The surface this antibody covers is built from short helical stretches and neighboring loops, where small, nonpolar side chains lie among charged ones. It belongs to a tyrosyl-tRNA synthetase from Mycobacteriales.

Target sequence: MRETTVAELKPGSPDGIVDLLVASGLSASKGAARRTIHEGGVSVNNIRVDNEEWVPQSSDFLHGRWLVLRRGKRSIAGVERIG

Starting antibody Fv: VH: QVQLQESGAELVRPGASVKLSCKASGYTSTSYFMNWVKQRPGQGLEWIGNIYVKNGRTNYNQKFKDKATLTVDKSSNTAYIQLSSPTSEDSAVYYCTREDDDLNYWGQGTTLTVSA VL: DIQLTQSPALMSASPGEKVTMTCSASSSVFDIYWYQQKPRSSPKPWIYLTSNLVSGVPARFSGSGSGTSYSLTISSMEAEDAATYYCQQQTTFPLTFGGGTKLELK

Folding the sequences together gives this model.
Amino acid sequence: MRETTVAELKPGSPDGIVDLLVASGLSASKGAARRTIHEGGVSVNNIRVDNEEWVPQSSDFLHGRWLVLRRGKRSIAGVERIG
Amino acid sequence: QVQLQESGAELVRPGASVKLSCKASGYTSTSYFMNWVKQRPGQGLEWIGNIYVKNGRTNYNQKFKDKATLTVDKSSNTAYIQLSSPTSEDSAVYYCTREDDDLNYWGQGTTLTVSA
Amino acid sequence: DIQLTQSPALMSASPGEKVTMTCSASSSVFDIYWYQQKPRSSPKPWIYLTSNLVSGVPARFSGSGSGTSYSLTISSMEAEDAATYYCQQQTTFPLTFGGGTKLELK
């Protein structure tokens, strides 16, 4: 079973991968998010992210609008670009 | 330095809905969770849930899903917990906390007493 | 849900004694956070990410552990260390606390 959650990426200071994992509910805390990244369990658009300081760029958004976050095998969330 | 100021003590009758507040000051970011924690007299700590201030997304402990409603006013950096249909089991101190790996700030706690 | 079991529930120590208390998790967690609480006060963050002392915490405190077994140690008991200590996991929802270890001055 795949769990899907939508989180918004809003204007202002850009959210990094840790912020997105927490805001989407895929990680229970920023510490858990960082640990999962370090252990290789995080991908964006099916590409592994191993840098906890990673920040999405405009070119990362699918159809100019979406990121697909994955934590492990079963946890997935969509992030919608709003600006 | 971050400070969390909680609303004052409350005495309510059973069934009278109550809303407690937690105002954060001393920082400019909204990219954080505000957590709520319950402590009954002489007992341990229970996590109620949290809310991501920037987008209002909530996570609830299933135990409290039908009891607590978390909201936030990000323009004033104030988080709220509303307790529905309070009973004597809800008499406790309620803490707000800003949960972050490196930033663990706790409010002073709000004592809620639900009268018999 | 991950249950955290703290042992002992109650202990006492004389000034200068080494104190060790434990936090056992029902399944593996990434890290444990520790809090100190004195009567009529909110819990204070004490140790984060298992072994890092919060700014202002005396160096006589240390934390260690991994997987399901964690501990907080005071190398030499001081009177002001008498308090209740709680452990917490932030690995998975719901976030959970241990039941506490009350440390008293003997």
């Amino acid at each position: 079973m795949r769990e899907t959650t939508v989180a918004e990426l809003k204007p202002g200071s850009p959210d990094g991968i840790v912020d997105l994992l927490v805001a989407s509910g895929l990680s229970a805390s920023k510490g858990a998010a960082r640990r999962t990244i370090h252990e290789g369990g995080v991908s964006v658009n099916n590409i592994r992210v191993d840098n906890e300081e990673w920040v999405p760029q405009s070119s990362d958004f699918l159809h100019g609008r979406w990121l697909v976050l994955r934590r492990g095998k079963r946890s997935i969330a969509g992030v919608e670009r709003i600006g | 330095q971050v400070q969390l100021q909680e609303s004052g003590a409350e005495l309510v009758r059973p069934g009278a809905s109550v809303k407690l507040s937690c105002k954060a000051s001393g920082y400019t970011s909204t990219s954080y969770f505000m957590n709520w924690v319950k402590q009954r007299p002489g007992q341990g700590l229970e996590w109620i849930g949290n809310i991501y201030v920037k987008n209002g997304r909530t996570n609830y402990n299933q135990k409290f899903k039908d009891k607590a409603t978390l909201t936030v006013d990000k323009s004033s950096n104030t988080a709220y917990i509303q307790l529905s249909s309070p009973t004597s089991e809800d008499s406790a101190v309620y803490y707000c906390t800003r949960e972050d790996d490196d930033l663990n700030y706790w409010g002073q706690g709000t004592t809620l007493t639900v009268s018999a | 849900d991950i249950q955290l079991t703290q042992s002992p529930a109650l202990m006492s120590a004389s000034p200068g004694e080494k104190v060790t208390m434990t936090c056992s998790a029902s399944s593996s967690v990434f890290d444990i956070y520790w809090y100190q609480q004195k009567p009529r006060s909110s819990p204070k963050p004490w140790i984060y990410l298992t072994s890092n002392l919060v700014s202002g915490v005396p160096a006589r405190f240390s934390g260690s552990g991994s997987g399901t077994s964690y501990s907080l140690t005071i190398s030499s008991m001081e009177a002001e260390d008498a308090a209740t200590y709680y452990c917490q996991q932030q690995t998975t929802f719901p976030l959970t606390f241990g039941g506490g270890t009350k440390l008293e001055l003997k």

Antibody residues carry H: for the heavy chain or L: for the light chain, target residues have no prefix, and numbering is sequential along each chain. All structures and binding outcomes here come from a computer model's assessment of the interface, not from measurement.

What happens if we combine H:Y52R and L:Y33D? The first tyrosine, in CDR-H2, rests against V22 and A23, while the second, in CDR-L1, grazes G31. Predicted binding is greatly reduced, and no reliable pose emerges. Placing charges beside nonpolar surface is probably costly, but neither swap can be blamed alone.

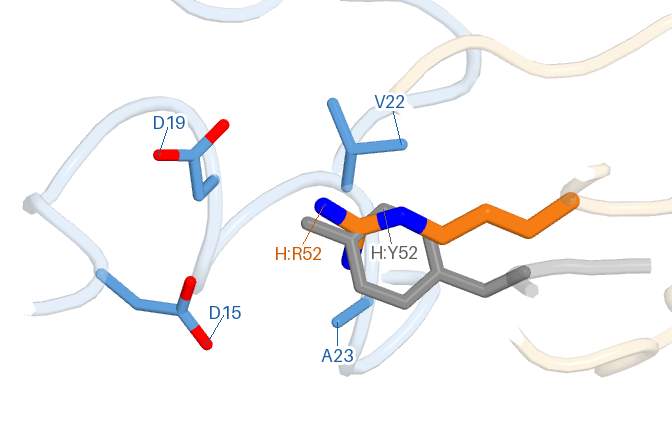
H:Y52R near D19, V22 and A23, with the old side chain gray, the new one orange and target residues blue. These views use one predicted model apiece and draw its polar contacts as dashes; the text follows the consensus of the predictions, so the two can differ.

How does L:F30E fare, given that this CDR-L1 phenylalanine lies against A32 and R35 and makes a backbone hydrogen bond to R35? The variant is expected to be a much weaker binder. The model cannot place it confidently, which suggests that a possible salt bridge is no substitute for the ring's packing.

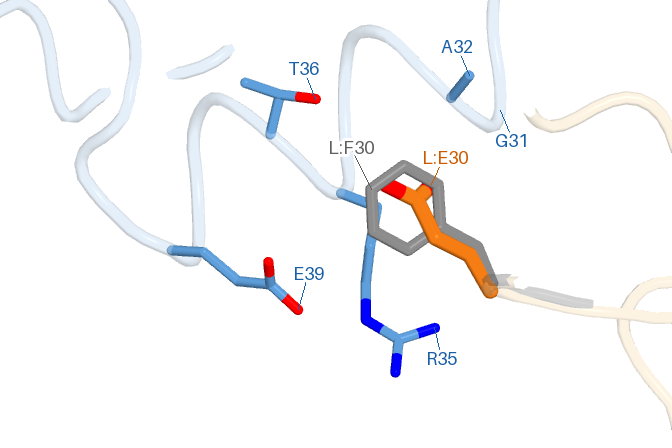
L:F30E laid onto the earlier pose, near A32, R35 and E39.

What about L:T91N in CDR-L3, where threonine only brushes A28 and A32? Predicted binding is reduced. Asparagine keeps those faint contacts and L:F30 gains one with E39, so the contacts do not explain the loss.

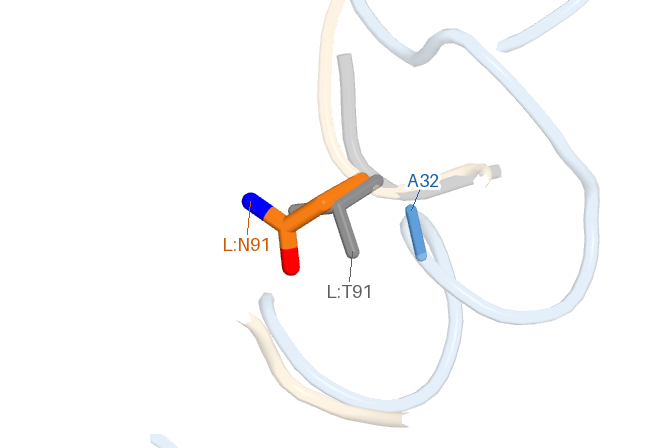
L:T91N beside A32.

Does L:T91L, putting a hydrophobic side chain next to the same alanines, behave differently? It too is predicted to impair binding. Leucine still hardly reaches them. H:K54 gains a salt bridge to E8, H:R57 meets G25, and L:F30 trades A32 for E39. Since polar and nonpolar replacements both lose, threonine's compact, branched shape may support the loop.

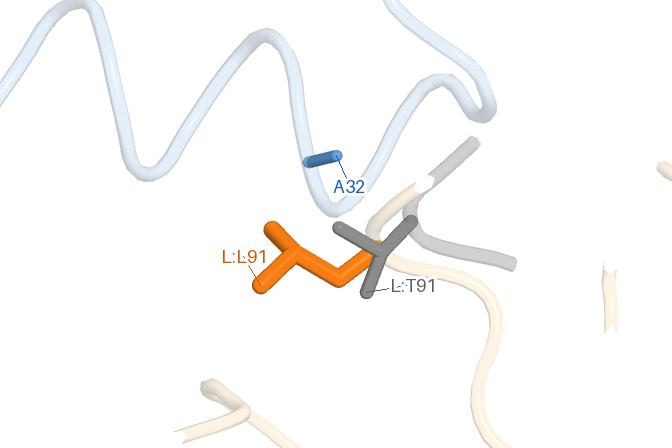
L:T91L beside A32.

Suppose H:F33Y adds a hydroxyl to the CDR-H1 ring touching V22, while L:F30I puts an aliphatic side chain where the other ring covers A32 and R35: what follows? Predicted binding is sharply reduced, with no dependable pose. Losing the light-chain ring is a plausible cause, although the hydroxyl may contribute.

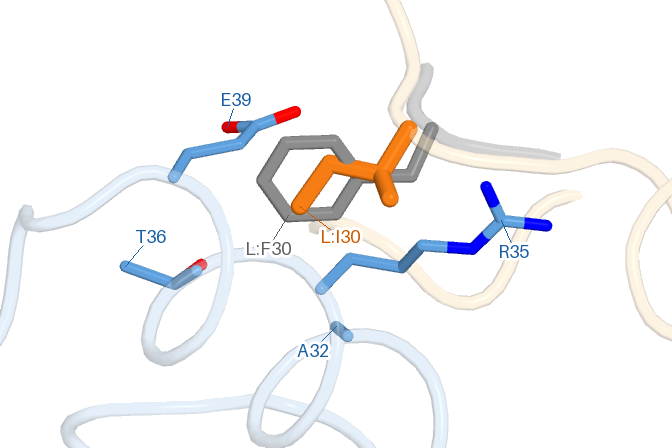
L:F30I near A32, R35, T36 and E39.

What does H:N59S do at a CDR-H2 position with no lasting target contact? Predicted binding is improved, and this variant replaces the starting design as the current lead. Serine makes no steady contact either, but nearby H:R57 now leans on G25. The smaller residue may give that arginine room to settle.

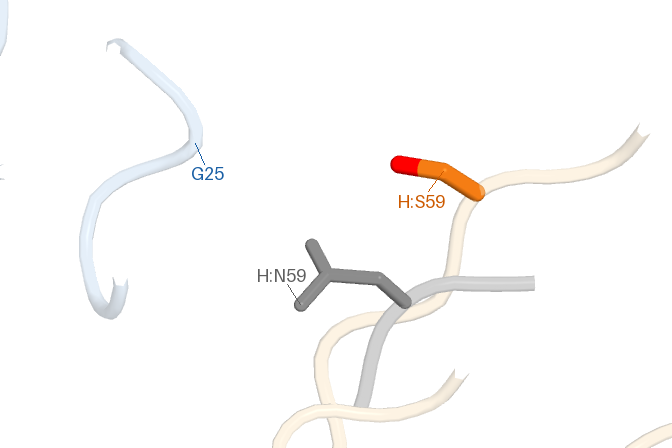
H:N59S shown with G25.

Can valine, through L:F30V, take over the phenylalanine's packing against A32 and R35? The swap is predicted to impair binding severely relative to the current lead. No convincing pose remains, suggesting that hydrophobicity without a broad ring is insufficient here.

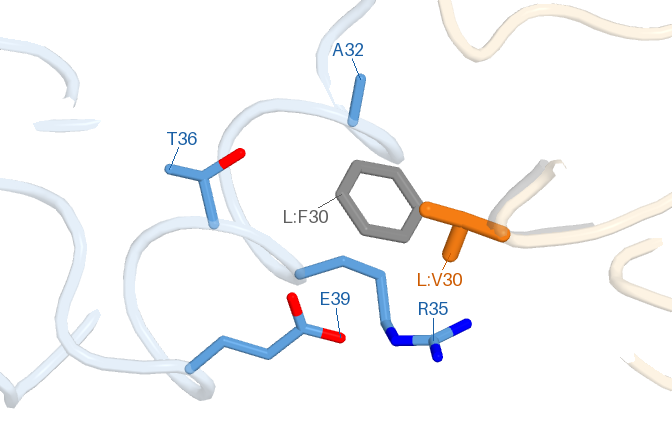
L:F30V laid onto the earlier pose, near A32 and R35.

What of H:S31P in CDR-H1, where serine's backbone hydrogen-bonds to K30? We expect a far weaker binder from this model. Proline loses that bond and merely grazes D15. H:Y52 leaves V22, H:N55 loses its hydrogen bond to the A23 backbone, and H:R57 loses its salt bridge to E3, although H:R57 now touches T4 and L:F93 touches G25. Proline's constrained backbone probably shifts the whole fit.

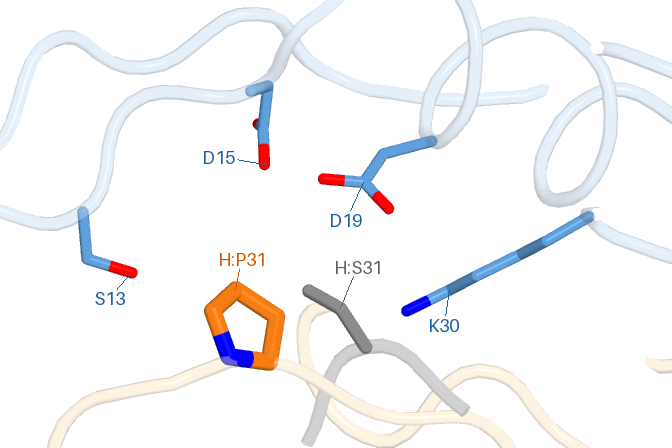
H:S31P near D15, D19 and K30.

With H:N59S in place, how does L:T91L do at the threonine skimming A28 and A32? Predicted binding is again reduced. Leucine's contacts stay marginal, while H:F33 reaches S29 and L:F30 reaches E39. Those gains do not account for the result, which again hints at a structural role for threonine.

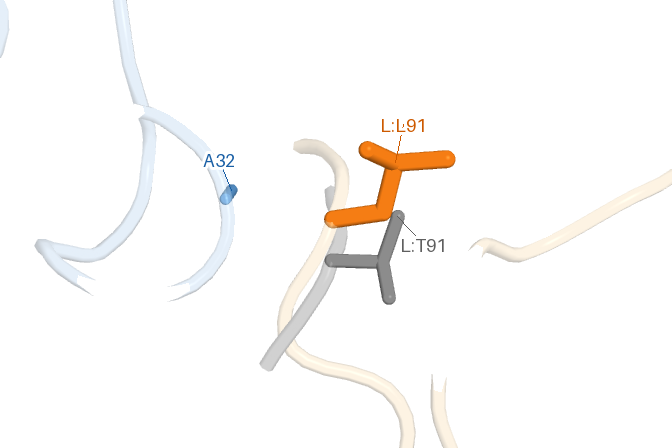
L:T91L shown with A32.

What if H:D101Y exchanges the CDR-H3 aspartate, which forms a salt bridge with R34, for an aromatic ring? Predicted binding is greatly reduced, and the pose becomes uncertain. Tyrosine removes the complementary charge and adds bulk, either of which could upset the fit.

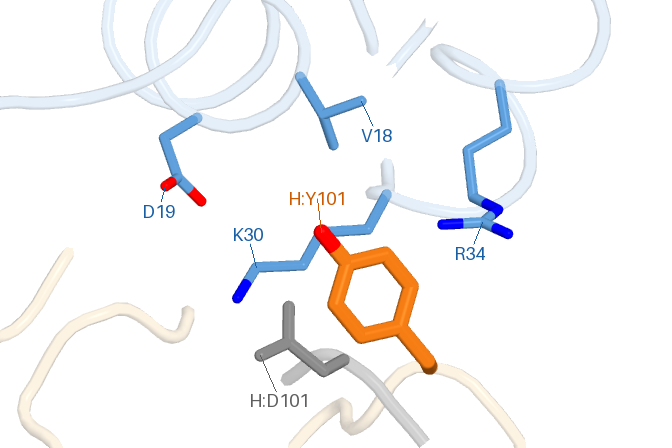
H:D101Y near V18, D19, K30 and R34.

Would a neutral amide, introduced by L:F30N, suit the ring's place on A32 and R35? This variant is expected to be a much weaker binder, and it has no trustworthy pose. Charged, aliphatic and polar replacements have now fared alike, pointing to a need for phenylalanine's large, flat face.

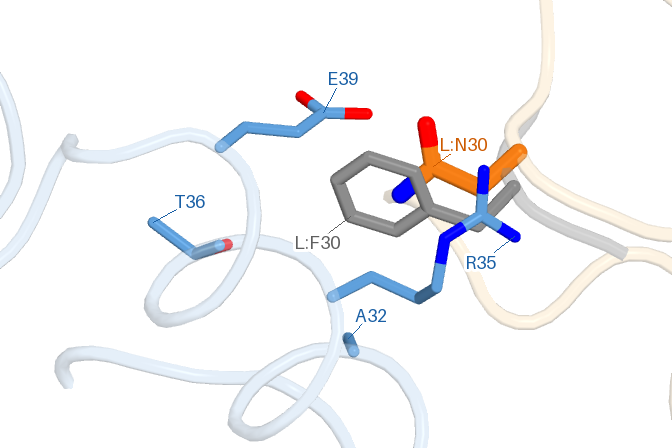
L:F30N laid onto the earlier pose, near A32 and R35.

How do H:R57F and L:L95K work together? In the current lead, the CDR-H2 arginine pairs with E3, hydrogen-bonds to the S24 backbone and lies along S24 and G25, while the CDR-L3 leucine just reaches A28. The pair is predicted to impair binding heavily. Phenylalanine contacts T5, A23 and S24 without those polar bonds, and lysine only brushes A28. H:F33 gains A23 and K30, H:Y52 exchanges V22 packing for a hydrogen bond to D15, and H:N55 loses its bond to A23. Either the lost arginine bonds or a poorly accommodated lysine could be responsible.

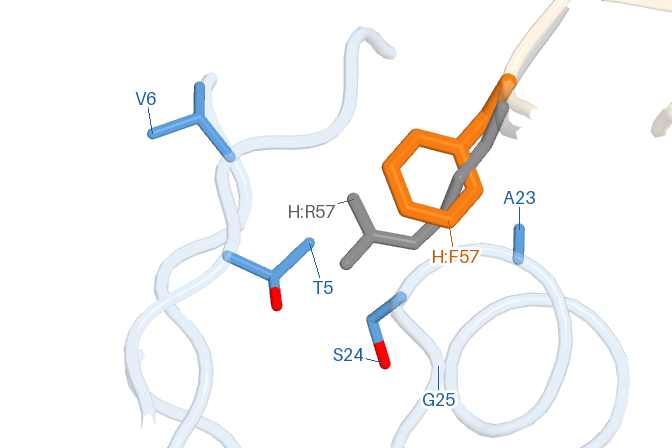
H:R57F near T5, A23, S24 and G25, with the old binder laid onto the new pose.

Does it matter if H:E99D shortens the CDR-H3 glutamate that lightly touches S29, K30 and G31? Predicted binding is essentially unchanged, and the swap is not kept. Aspartate grazes only S29, so the other faint contacts probably contribute little.

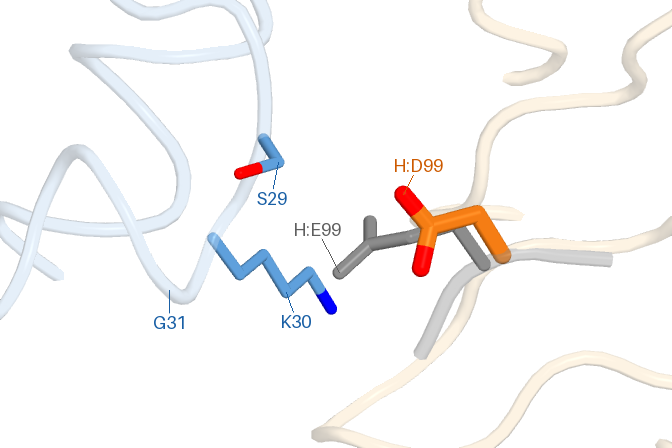
H:E99D near S29, K30 and G31.

What comes of L:Q90K in CDR-L3, where glutamine makes a backbone hydrogen bond to S29? The variant is expected to be a stronger binder and becomes the current lead. Lysine preserves the bond and also packs against S29. Its long side chain may simply fit more closely, since no new salt bridge appears.

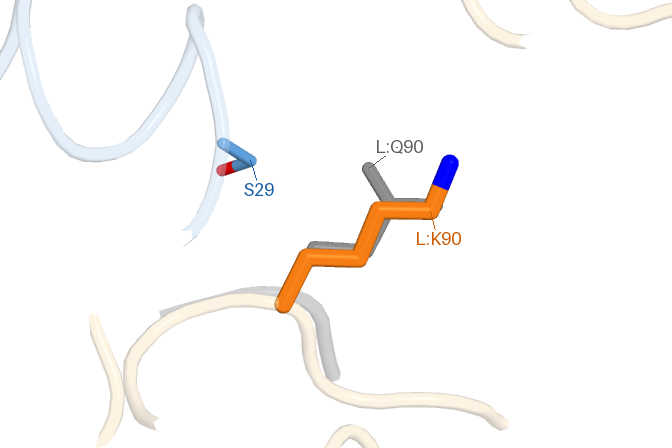
L:Q90K beside S29.

And L:L95F, which enlarges the CDR-L3 leucine at the edge of A28? Predicted binding is strongly reduced, leaving no reliable pose to inspect. This position usually lies near the junction of the heavy and light chains, where a ring might distort the binding site.

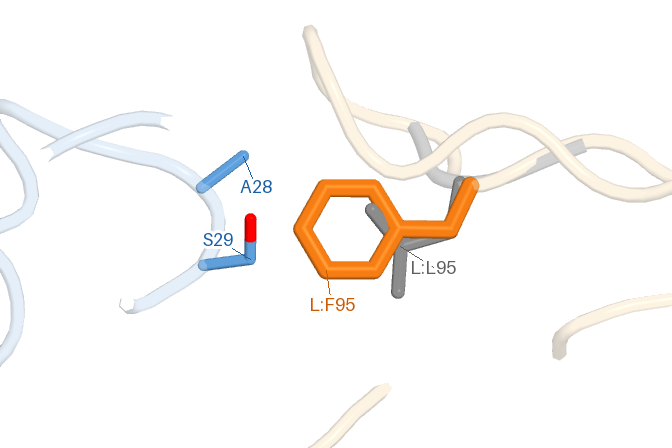
L:L95F laid onto the earlier pose, near A28 and S29.

What happens when H:N55V removes the CDR-H2 amide that hydrogen-bonds to the A23 backbone? Predicted binding stays about the same, so the current lead keeps asparagine. Valine sits against A23 and H:Y52 gains contact with K30, so added packing may offset the missing bond.

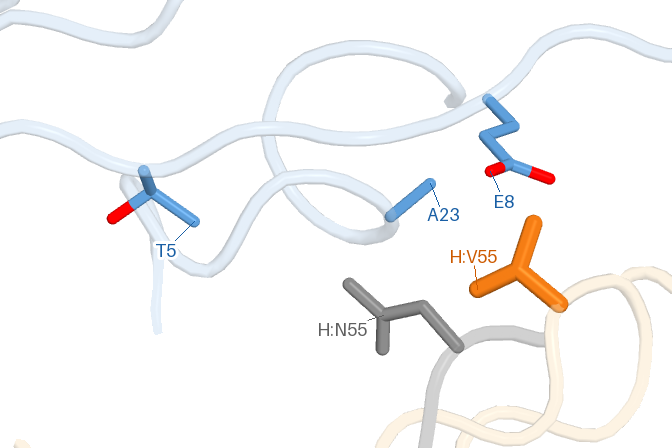
H:N55V near T5, E8 and A23.

What should we expect from H:K54P with H:T58I, both in CDR-H2? The lysine forms salt bridges with D15 and D19 and rests on D19, whereas the threonine has no stable target contact. Together the swaps are predicted to improve binding, and both join the current lead. Proline meets P14, while isoleucine still makes no steady contact. H:S31 gains packing against P14 and a further hydrogen bond to K30, and H:N55 closes onto A23. A snugger fit may outweigh the lost salt bridges, but the two swaps cannot be credited separately.

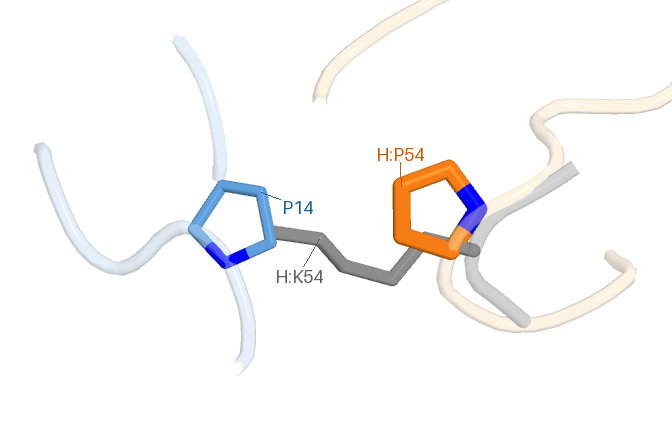
H:K54P beside P14, with the old binder laid onto the new pose.

The best design overall carries H:K54P, H:T58I, H:N59S and L:Q90K. It has a confidently modelled interface and is expected to be a much stronger binder than the starting antibody.

Final sequence: VH: QVQLQESGAELVRPGASVKLSCKASGYTSTSYFMNWVKQRPGQGLEWIGNIYVPNGRISYNQKFKDKATLTVDKSSNTAYIQLSSPTSEDSAVYYCTREDDDLNYWGQGTTLTVSA VL: DIQLTQSPALMSASPGEKVTMTCSASSSVFDIYWYQQKPRSSPKPWIYLTSNLVSGVPARFSGSGSGTSYSLTISSMEAEDAATYYCQQKTTFPLTFGGGTKLELK

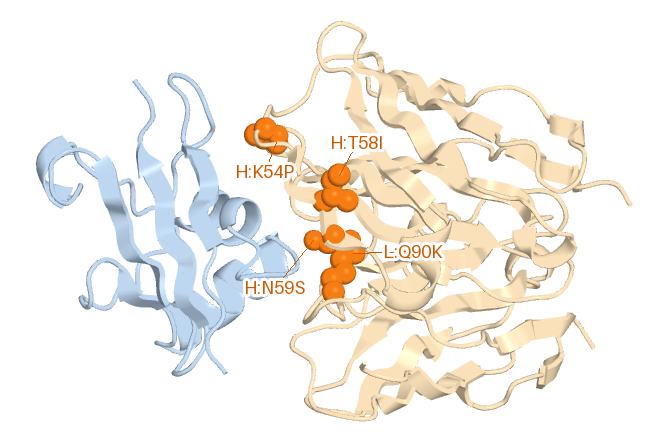
The final complex, with the target pale blue, the binder pale orange and side chains that differ from the start as orange spheres.

So what does this target want? The predictions favor an aromatic ring at L:F30 across A32 and R35, and an acid at H:D101 facing R34. They favor serine at H:S31, bonding to D19 and K30, and lysine at L:K90 against S29. The modelled interface also uses H:F33 and H:Y52 on the nonpolar V22 and A23 patch, and H:R57 to bond with the backbone of A23 and S24, although these were changed only in pairs. L:D31 pairs with R35 and L:F93 covers A28, both untested.

Around these contacts, the predictions favor a small residue at H:S59 and the combination of H:P54 with H:I58, while tolerating a shorter acid at H:E99 or valine at H:N55. They argue against removing the L:F30 ring, putting tyrosine at H:D101 or proline at H:S31, enlarging L:L95 to phenylalanine, or replacing L:T91 with asparagine or leucine. Even positions that scarcely meet the target can change predicted binding in either direction.